# Substitutions in an antibody Fv modelled against a DUF4259 protein

The target was a DUF4259 domain-containing protein from Alphaproteobacteria.

Target sequence: MRRSLLMGTWGAGVFENDAASDWLGHLEKLGFLAITTPLGVIGEYADRKKPIPADAEQSFWAMCEVVGMAGGLTDPSQAADYSATIKRDAEKILKIPNLKRRILWALGRLEGETTELEELWDSAGEREIFRSHRERAKDAALKVLKQDE

Starting heavy (HC) and light (LC) chains, each numbered sequentially: VH: DVQLQESGPSLVKPSQTLSLTCSVTGDSITYGKWSWIRKFPGNRLEYMGYVYYGGFTDYNPSLKSRISITRDTSKNQYYLDLNSVTTEDTATYYCANRGGYYWGQGTLVTVSA VL: DIVLTQSPATLSVTPGNSVSLSCRASQSVGKKLHWYQQKSHESPRLLIKYANKLVSGIPSRFSGSGSGTDFTLSINSVETEDFGMYFCQQSRSFPYTFGGGTKLEIK

Structure prediction before any mutation:
């Protein structure tokens, strides 16, 4: 029985995949400006009425975890080599205009139907472990962000 | 299944531009990192650069302003342009996806007068 | 640029024996060190990601260890299909770089 269904994925944690690793490298280069990249990808696919790709969703969950880290709810050491970037840009990340609203919009696309990523984890028999990690990342991000005023 | 295939000339004259195409099937290039890597005679590998979501790129400084990596998501292709080539650019050129899980078969490009 | 030094350059082994290949980085790459195999006339094949993560479909006789500057690829009970070139590659700092390779050949 296979434990992982995606090439470049080695666990259910939000950073245990190549899509997250690629996005973290982008974050290191651009700082807080990289936070909205996963939102742009999801928006592009939603506008075209196409299923959200598994790797785009993986990047979104990694972004949620980083936002929670910037707000102090989760330990940045889980981002390993990227913890310094997150600490440096934490205030800027939390002040990104409309970030909470855009995350909630994306969640509406990801939680409204079974996604490609969820189907892959379900086939591996590990859907609940995957869901627990994504819910933790989601809850942390939403808690540290405030509504724009 | 994901497949990558390089295409372009096998012979280029010095001072010209080397232009290669990577055609991708089985995955969309809209997201992720899509790379060019070359192998010189003598088994030395060089990571040339990549294109990322939104057209963002990163290039090996050894290639400076000679390199350009672009993409056309409607054709699911991405491209290498290497300007002002010399005989030292003779190599087998590979396209590869993020992380190096899928590689093209490689194309030998000889730079010779 | 981060220089990766692989040793030995050539390793002769009788099938059934175990071997270890070394890769040393000129500065820390953390765990962002990956191992490839390349046989004659083939494209590189990824074996190990992030120092010790075996890629799906790669035989379990391959394993990796290390972090920082010193890394090892181990092959337990070498098989005839394992002969060829082995490269390490770092992805901690751009430009990403490859080692010079180790040739694994039949003794």

All structures and binding outcomes here are computed predictions, with no experimental measurement behind them.

## 1. LC Y to W at position 50

The mutant with Y to W at LC position 50, in CDR-L2, was predicted to bind about as well as the incumbent, the starting design. Both rings lay against target W10 and hydrogen-bonded to target D18, but only tyrosine also bonded to target S21. That bond appeared dispensable, although a new one between HC T57 and target K29 may have compensated. Tyrosine was retained.

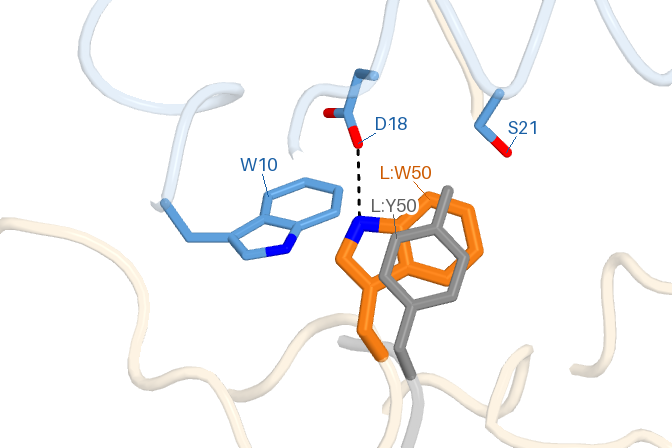
LC Y to W at position 50 beside target W10, D18 and S21, with the old side chain gray, the new one orange and target residues blue. Each close-up shows one of several predicted models, with close polar atoms joined by dashes; the text counts only contacts that most of the models share.

## 2. LC S to D at position 56

Substituting S to D at LC position 56 gave roughly equal predicted affinity. Neither side chain at this CDR-L2 position touched the target consistently, so the added charge presumably had no partner. HC Y102 lost contact with target M7 at no evident cost. The incumbent stood.

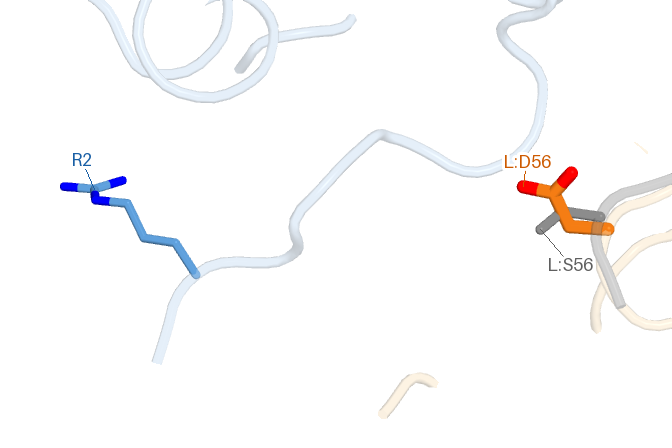
LC S to D at position 56, with target R2.

## 3. HC S to E at position 28

With S to E at HC position 28, modelled binding strength was higher than for the incumbent. Serine, in CDR-H1, had only grazed target Y45. Glutamate rested against that ring, hydrogen-bonded to it and formed salt bridges with target R48 and K50. Its greater reach and negative charge probably suited this basic patch. Elsewhere, HC Y53 gained contact with target G40, while HC Y52 lost contact with target D22. This mutant became the incumbent.

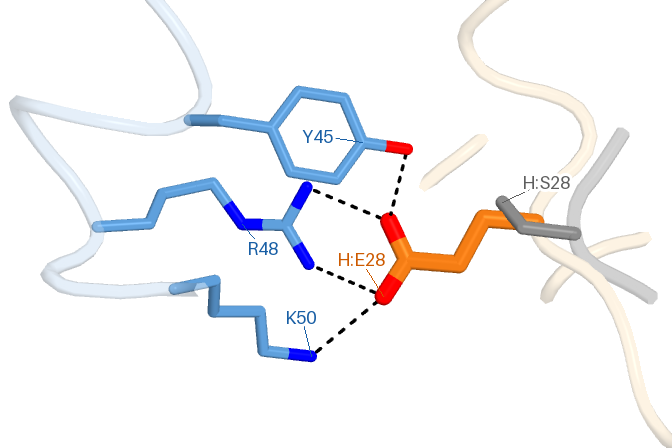
HC S to E at position 28, with target Y45, R48 and K50.

## 4. HC Y to N at position 101

The binder with Y to N at HC position 101 was expected to bind more tightly than the incumbent. Tyrosine, in CDR-H3, had covered target M7 and G8 and hydrogen-bonded to target D18, whereas asparagine touched only M7. However, HC R98 gained a salt bridge with D18 and HC Y52 regained target D22. The smaller residue may have let its neighbours settle more favorably, even though HC D27 came near the like charge of target D55. The substitution was carried forward.

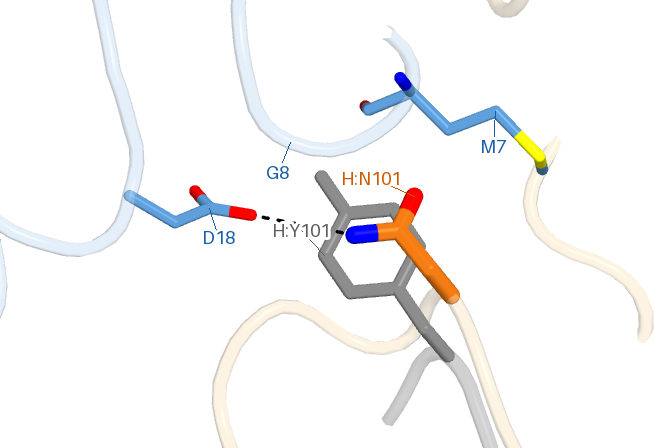
HC Y to N at position 101, with target M7, G8 and D18.

## 5. LC N to D at position 52

N to D at LC position 52 left predicted binding on par with the incumbent. This CDR-L2 position made no lasting target contact with either residue, which probably explained its indifference to charge. The substitution was not adopted.

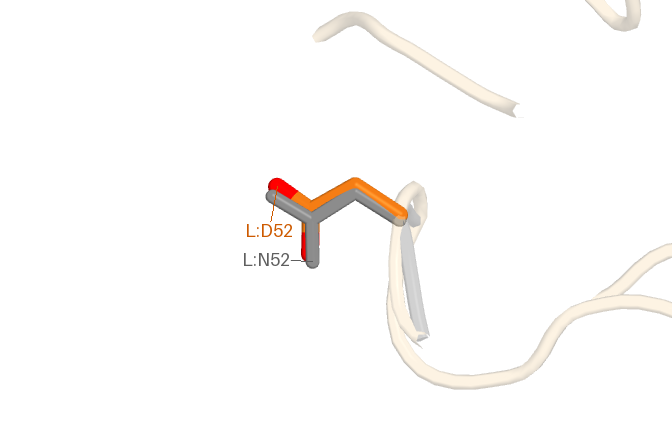
LC N to D at position 52, with no target residue near enough to be drawn.

## 6. HC F to L at position 56

The mutant with F to L at HC position 56 was predicted to bind far more weakly than the incumbent. Phenylalanine, in CDR-H2, had lain against H26 and L30 on a target helix, and leucine held neither. HC K33 also lost its hydrogen bond to the backbone of target D22, and HC Y53 came away from target G40. Hydrophobicity alone seemed insufficient where a broad, flat ring had fitted. Phenylalanine stayed.

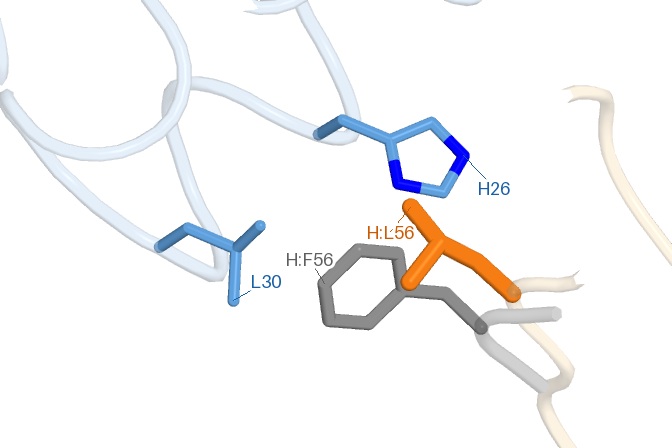
HC F to L at position 56, with target H26 and L30.

## 7. HC T to D at position 57, HC G to Y at position 99 and LC K to Y at position 49

Combining T to D at HC position 57, G to Y at HC position 99 and K to Y at LC position 49 brought a large loss of predicted affinity. HC position 57 had no persistent contact before or after. HC Y99 reached target S4, G8 and D18, where glycine had only brushed D18. In the LC framework, Y49 met target M7 and G8 but gave up the lysine's contact with target W10 and salt bridge to D18. The lost charge pair or added bulk could have been responsible, but neither was tested alone. All three were discarded.

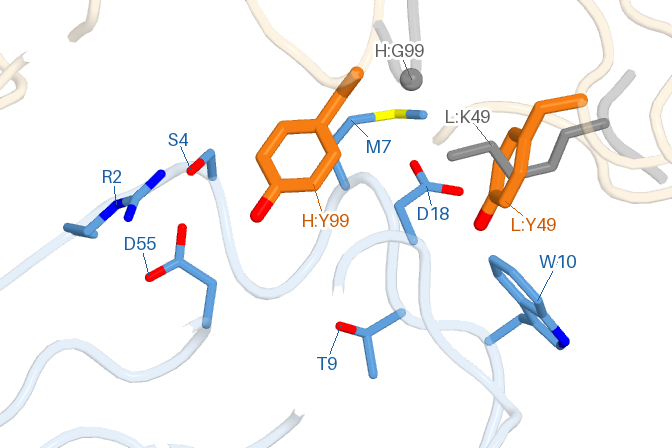
LC K to Y at position 49 and HC G to Y at position 99, with target residues including S4, M7, W10 and D18.

## 8. HC D to E at position 58, LC Y to M at position 50 and LC N to D at position 52

For the mutant with D to E at HC position 58, Y to M at LC position 50 and N to D at LC position 52, computed binding strength exceeded the incumbent's. HC E58, in CDR-H2, preserved the packing and salt bridge with target K29. LC M50 stayed against target W10 without the hydrogen bond to target S21, and neighbouring LC K49 gained packing against target D18. LC D52, neutral when tried alone, still had no stable contact. These modest changes did not clearly explain the gain or single out one substitution. All three entered the incumbent.

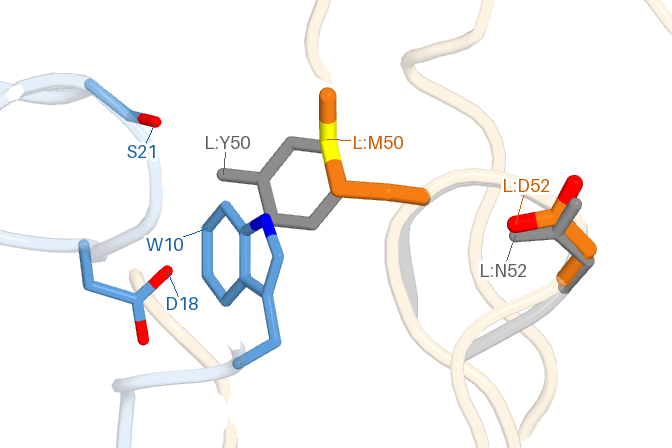
LC Y to M at position 50 and LC N to D at position 52, with target W10, D18 and S21.

## 9. HC N to Y at position 101

The binder with N to Y at HC position 101 was expected to bind less tightly than the incumbent. The restored tyrosine added target G8 to the M7 contact, but HC K33 lost its bond to the target D22 backbone and HC E58 no longer packed against target K29. As in mutant 4, the larger residue touched more and fared worse, perhaps because it shifted the fit elsewhere. Asparagine was kept.

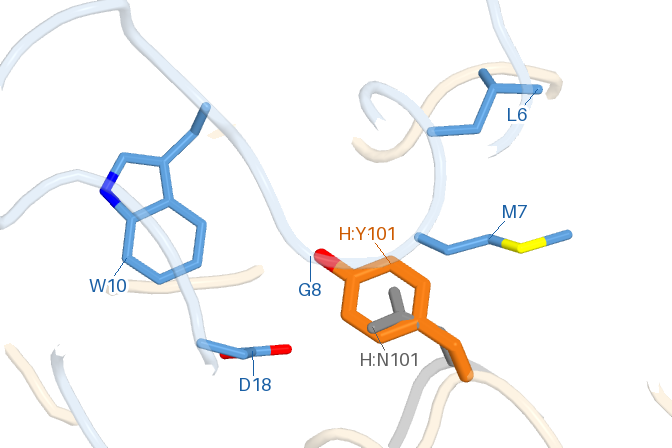
HC N to Y at position 101, with target residues including M7, G8 and D18.

## 10. HC Y to F at positions 31 and 52 and HC R to K at position 98

Y to F at HC positions 31 and 52, with R to K at HC position 98, made for a much poorer predicted binder. HC F31, in CDR-H1, lost contact with target A56 and the hydrogen bond to target S59, while HC F52 still met target D22 and H26. In CDR-H3, arginine had bridged target D18 and D22, but lysine, with its smaller charged group, reached only D22. HC Y53 and F56 also lost target G40 and L30, respectively. Individually conservative substitutions thus seemed costly together, in unknown shares, and none was kept.

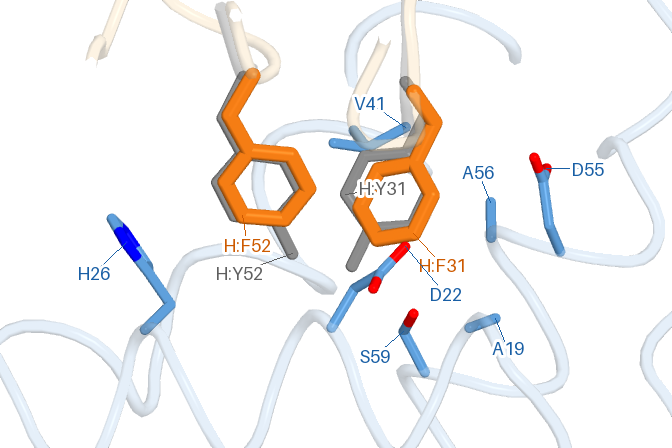
HC Y to F at positions 31 and 52, with target residues including D22, H26, V41, A56 and S59.

## 11. HC T to S at position 30, HC N to Y at position 101 and LC K to R at position 32

The mutant with T to S at HC position 30, N to Y at HC position 101 and K to R at LC position 32 was predicted to bind far more weakly than the incumbent. HC S30 traded packing on target Y45 for a hydrogen bond, and HC Y101 again covered target M7 and G8. LC R32, in CDR-L1, kept its contact with target Y82 and added hydrogen bonds to target S21 and Y82 and a salt bridge to target D81. Meanwhile, HC E28 and Y31 lost packing on target Y45 and S59, respectively. The new polar bonds apparently could not offset looser CDR-H1 packing and a tyrosine already unfavorable alone. The incumbent remained.

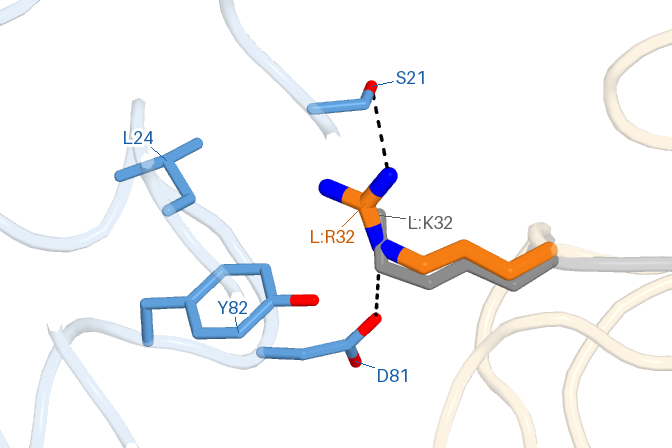
LC K to R at position 32, with target S21, L24, D81 and Y82.

## 12. HC F to T at position 56

F to T at HC position 56 produced a large drop in predicted affinity. The incumbent's ring lay against target H26, K29 and L30, and the short threonine maintained none of these contacts. HC Y53 also lost target G40 and its hydrogen bond to target E44, suggesting that the ring helped to seat CDR-H2. Threonine was rejected.

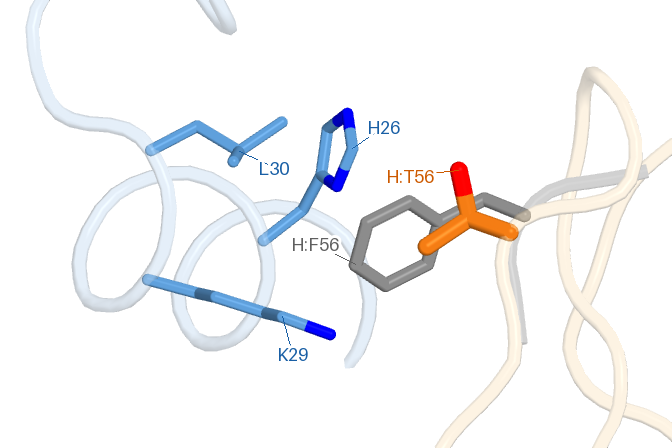
HC F to T at position 56, with target H26, K29 and L30.

## 13. HC E to S at position 28, HC Y to F at position 31 and HC G to N at position 100

With E to S at position 28, Y to F at position 31 and G to N at position 100, all in the HC, modelled binding strength fell below the incumbent's. HC S28 hydrogen-bonded to target Y45 but lacked the packing there and the salt bridges to target R48 and K50. HC F31 kept its packing but could not hydrogen-bond to target S59, and HC position 100 remained without a stable contact. Given mutant 3, the missing glutamate plausibly contributed, although it was not isolated here. The incumbent was unchanged.

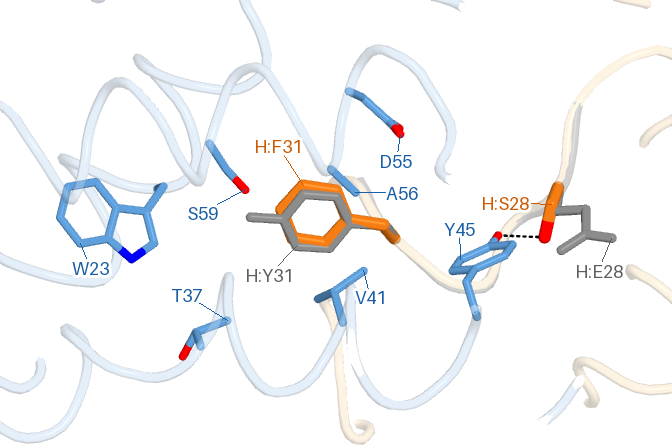
HC Y to F at position 31 and HC E to S at position 28, with target residues including V41, Y45 and S59.

## 14. HC F to L at position 56

The binder with F to L at HC position 56, now on the updated background, was expected to bind much less tightly than the incumbent. Leucine failed to hold target H26, K29 or L30, and HC E28 lost its hold on target Y45. The secondary losses differed from those in mutant 6, pointing to the missing ring as the common cause. Phenylalanine was retained.

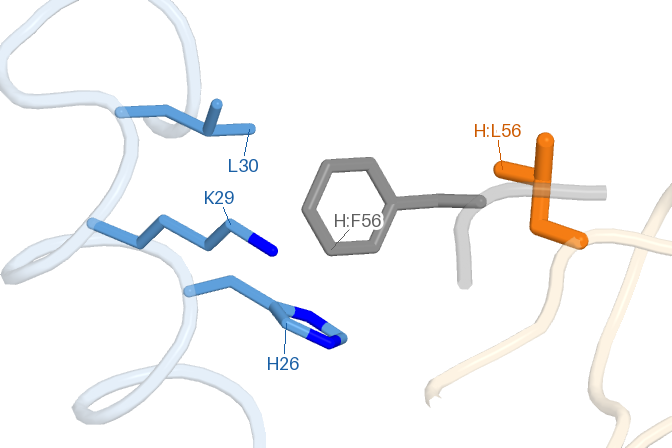
HC F to L at position 56, with target H26, K29 and L30.

## The resulting design and the target's preferences

Mutant 8 was the best overall, with a confidently modelled interface and far stronger predicted binding than the starting design. It carried HC S to E at position 28, D to E at position 58 and Y to N at position 101, with LC Y to M at position 50 and N to D at position 52.

Final sequences: VH: DVQLQESGPSLVKPSQTLSLTCSVTGDEITYGKWSWIRKFPGNRLEYMGYVYYGGFTEYNPSLKSRISITRDTSKNQYYLDLNSVTTEDTATYYCANRGGNYWGQGTLVTVSA VL: DIVLTQSPATLSVTPGNSVSLSCRASQSVGKKLHWYQQKSHESPRLLIKMADKLVSGIPSRFSGSGSGTDFTLSINSVETEDFGMYFCQQSRSFPYTFGGGTKLEIK

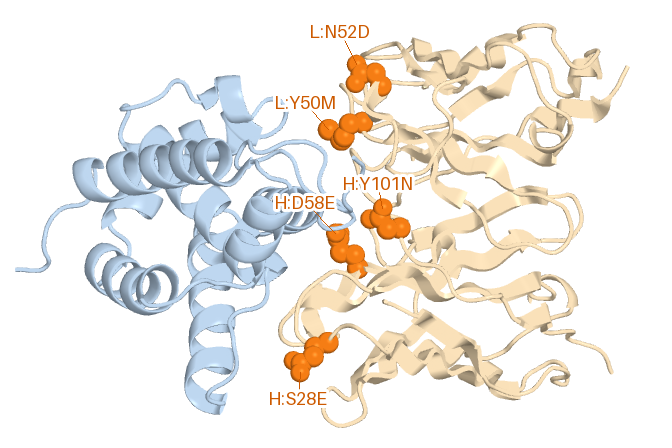
The final complex, with the target pale blue, the binder pale orange and side chains that differ from the start shown as orange spheres.

The predictions most clearly favored phenylalanine at HC position 56 against target H26, K29 and L30, glutamate at HC position 28 beside target Y45, R48 and K50, and asparagine over tyrosine at HC position 101 near target M7.

With less direct support, they favored keeping HC Y31 against target V41 and S59, HC Y53 against target T37 to E44, and complementary charges: HC R98 and LC K49 at target D18, and an acidic HC residue 58 at target K29. LC position 50 accommodated aromatic residues or methionine against target W10, while acidic substitutions at LC positions 52 and 56 made little difference alone. The predictions argued against smaller, nonaromatic residues at HC position 56, and against adding bulk or polar bonds at the expense of existing packing and salt bridges.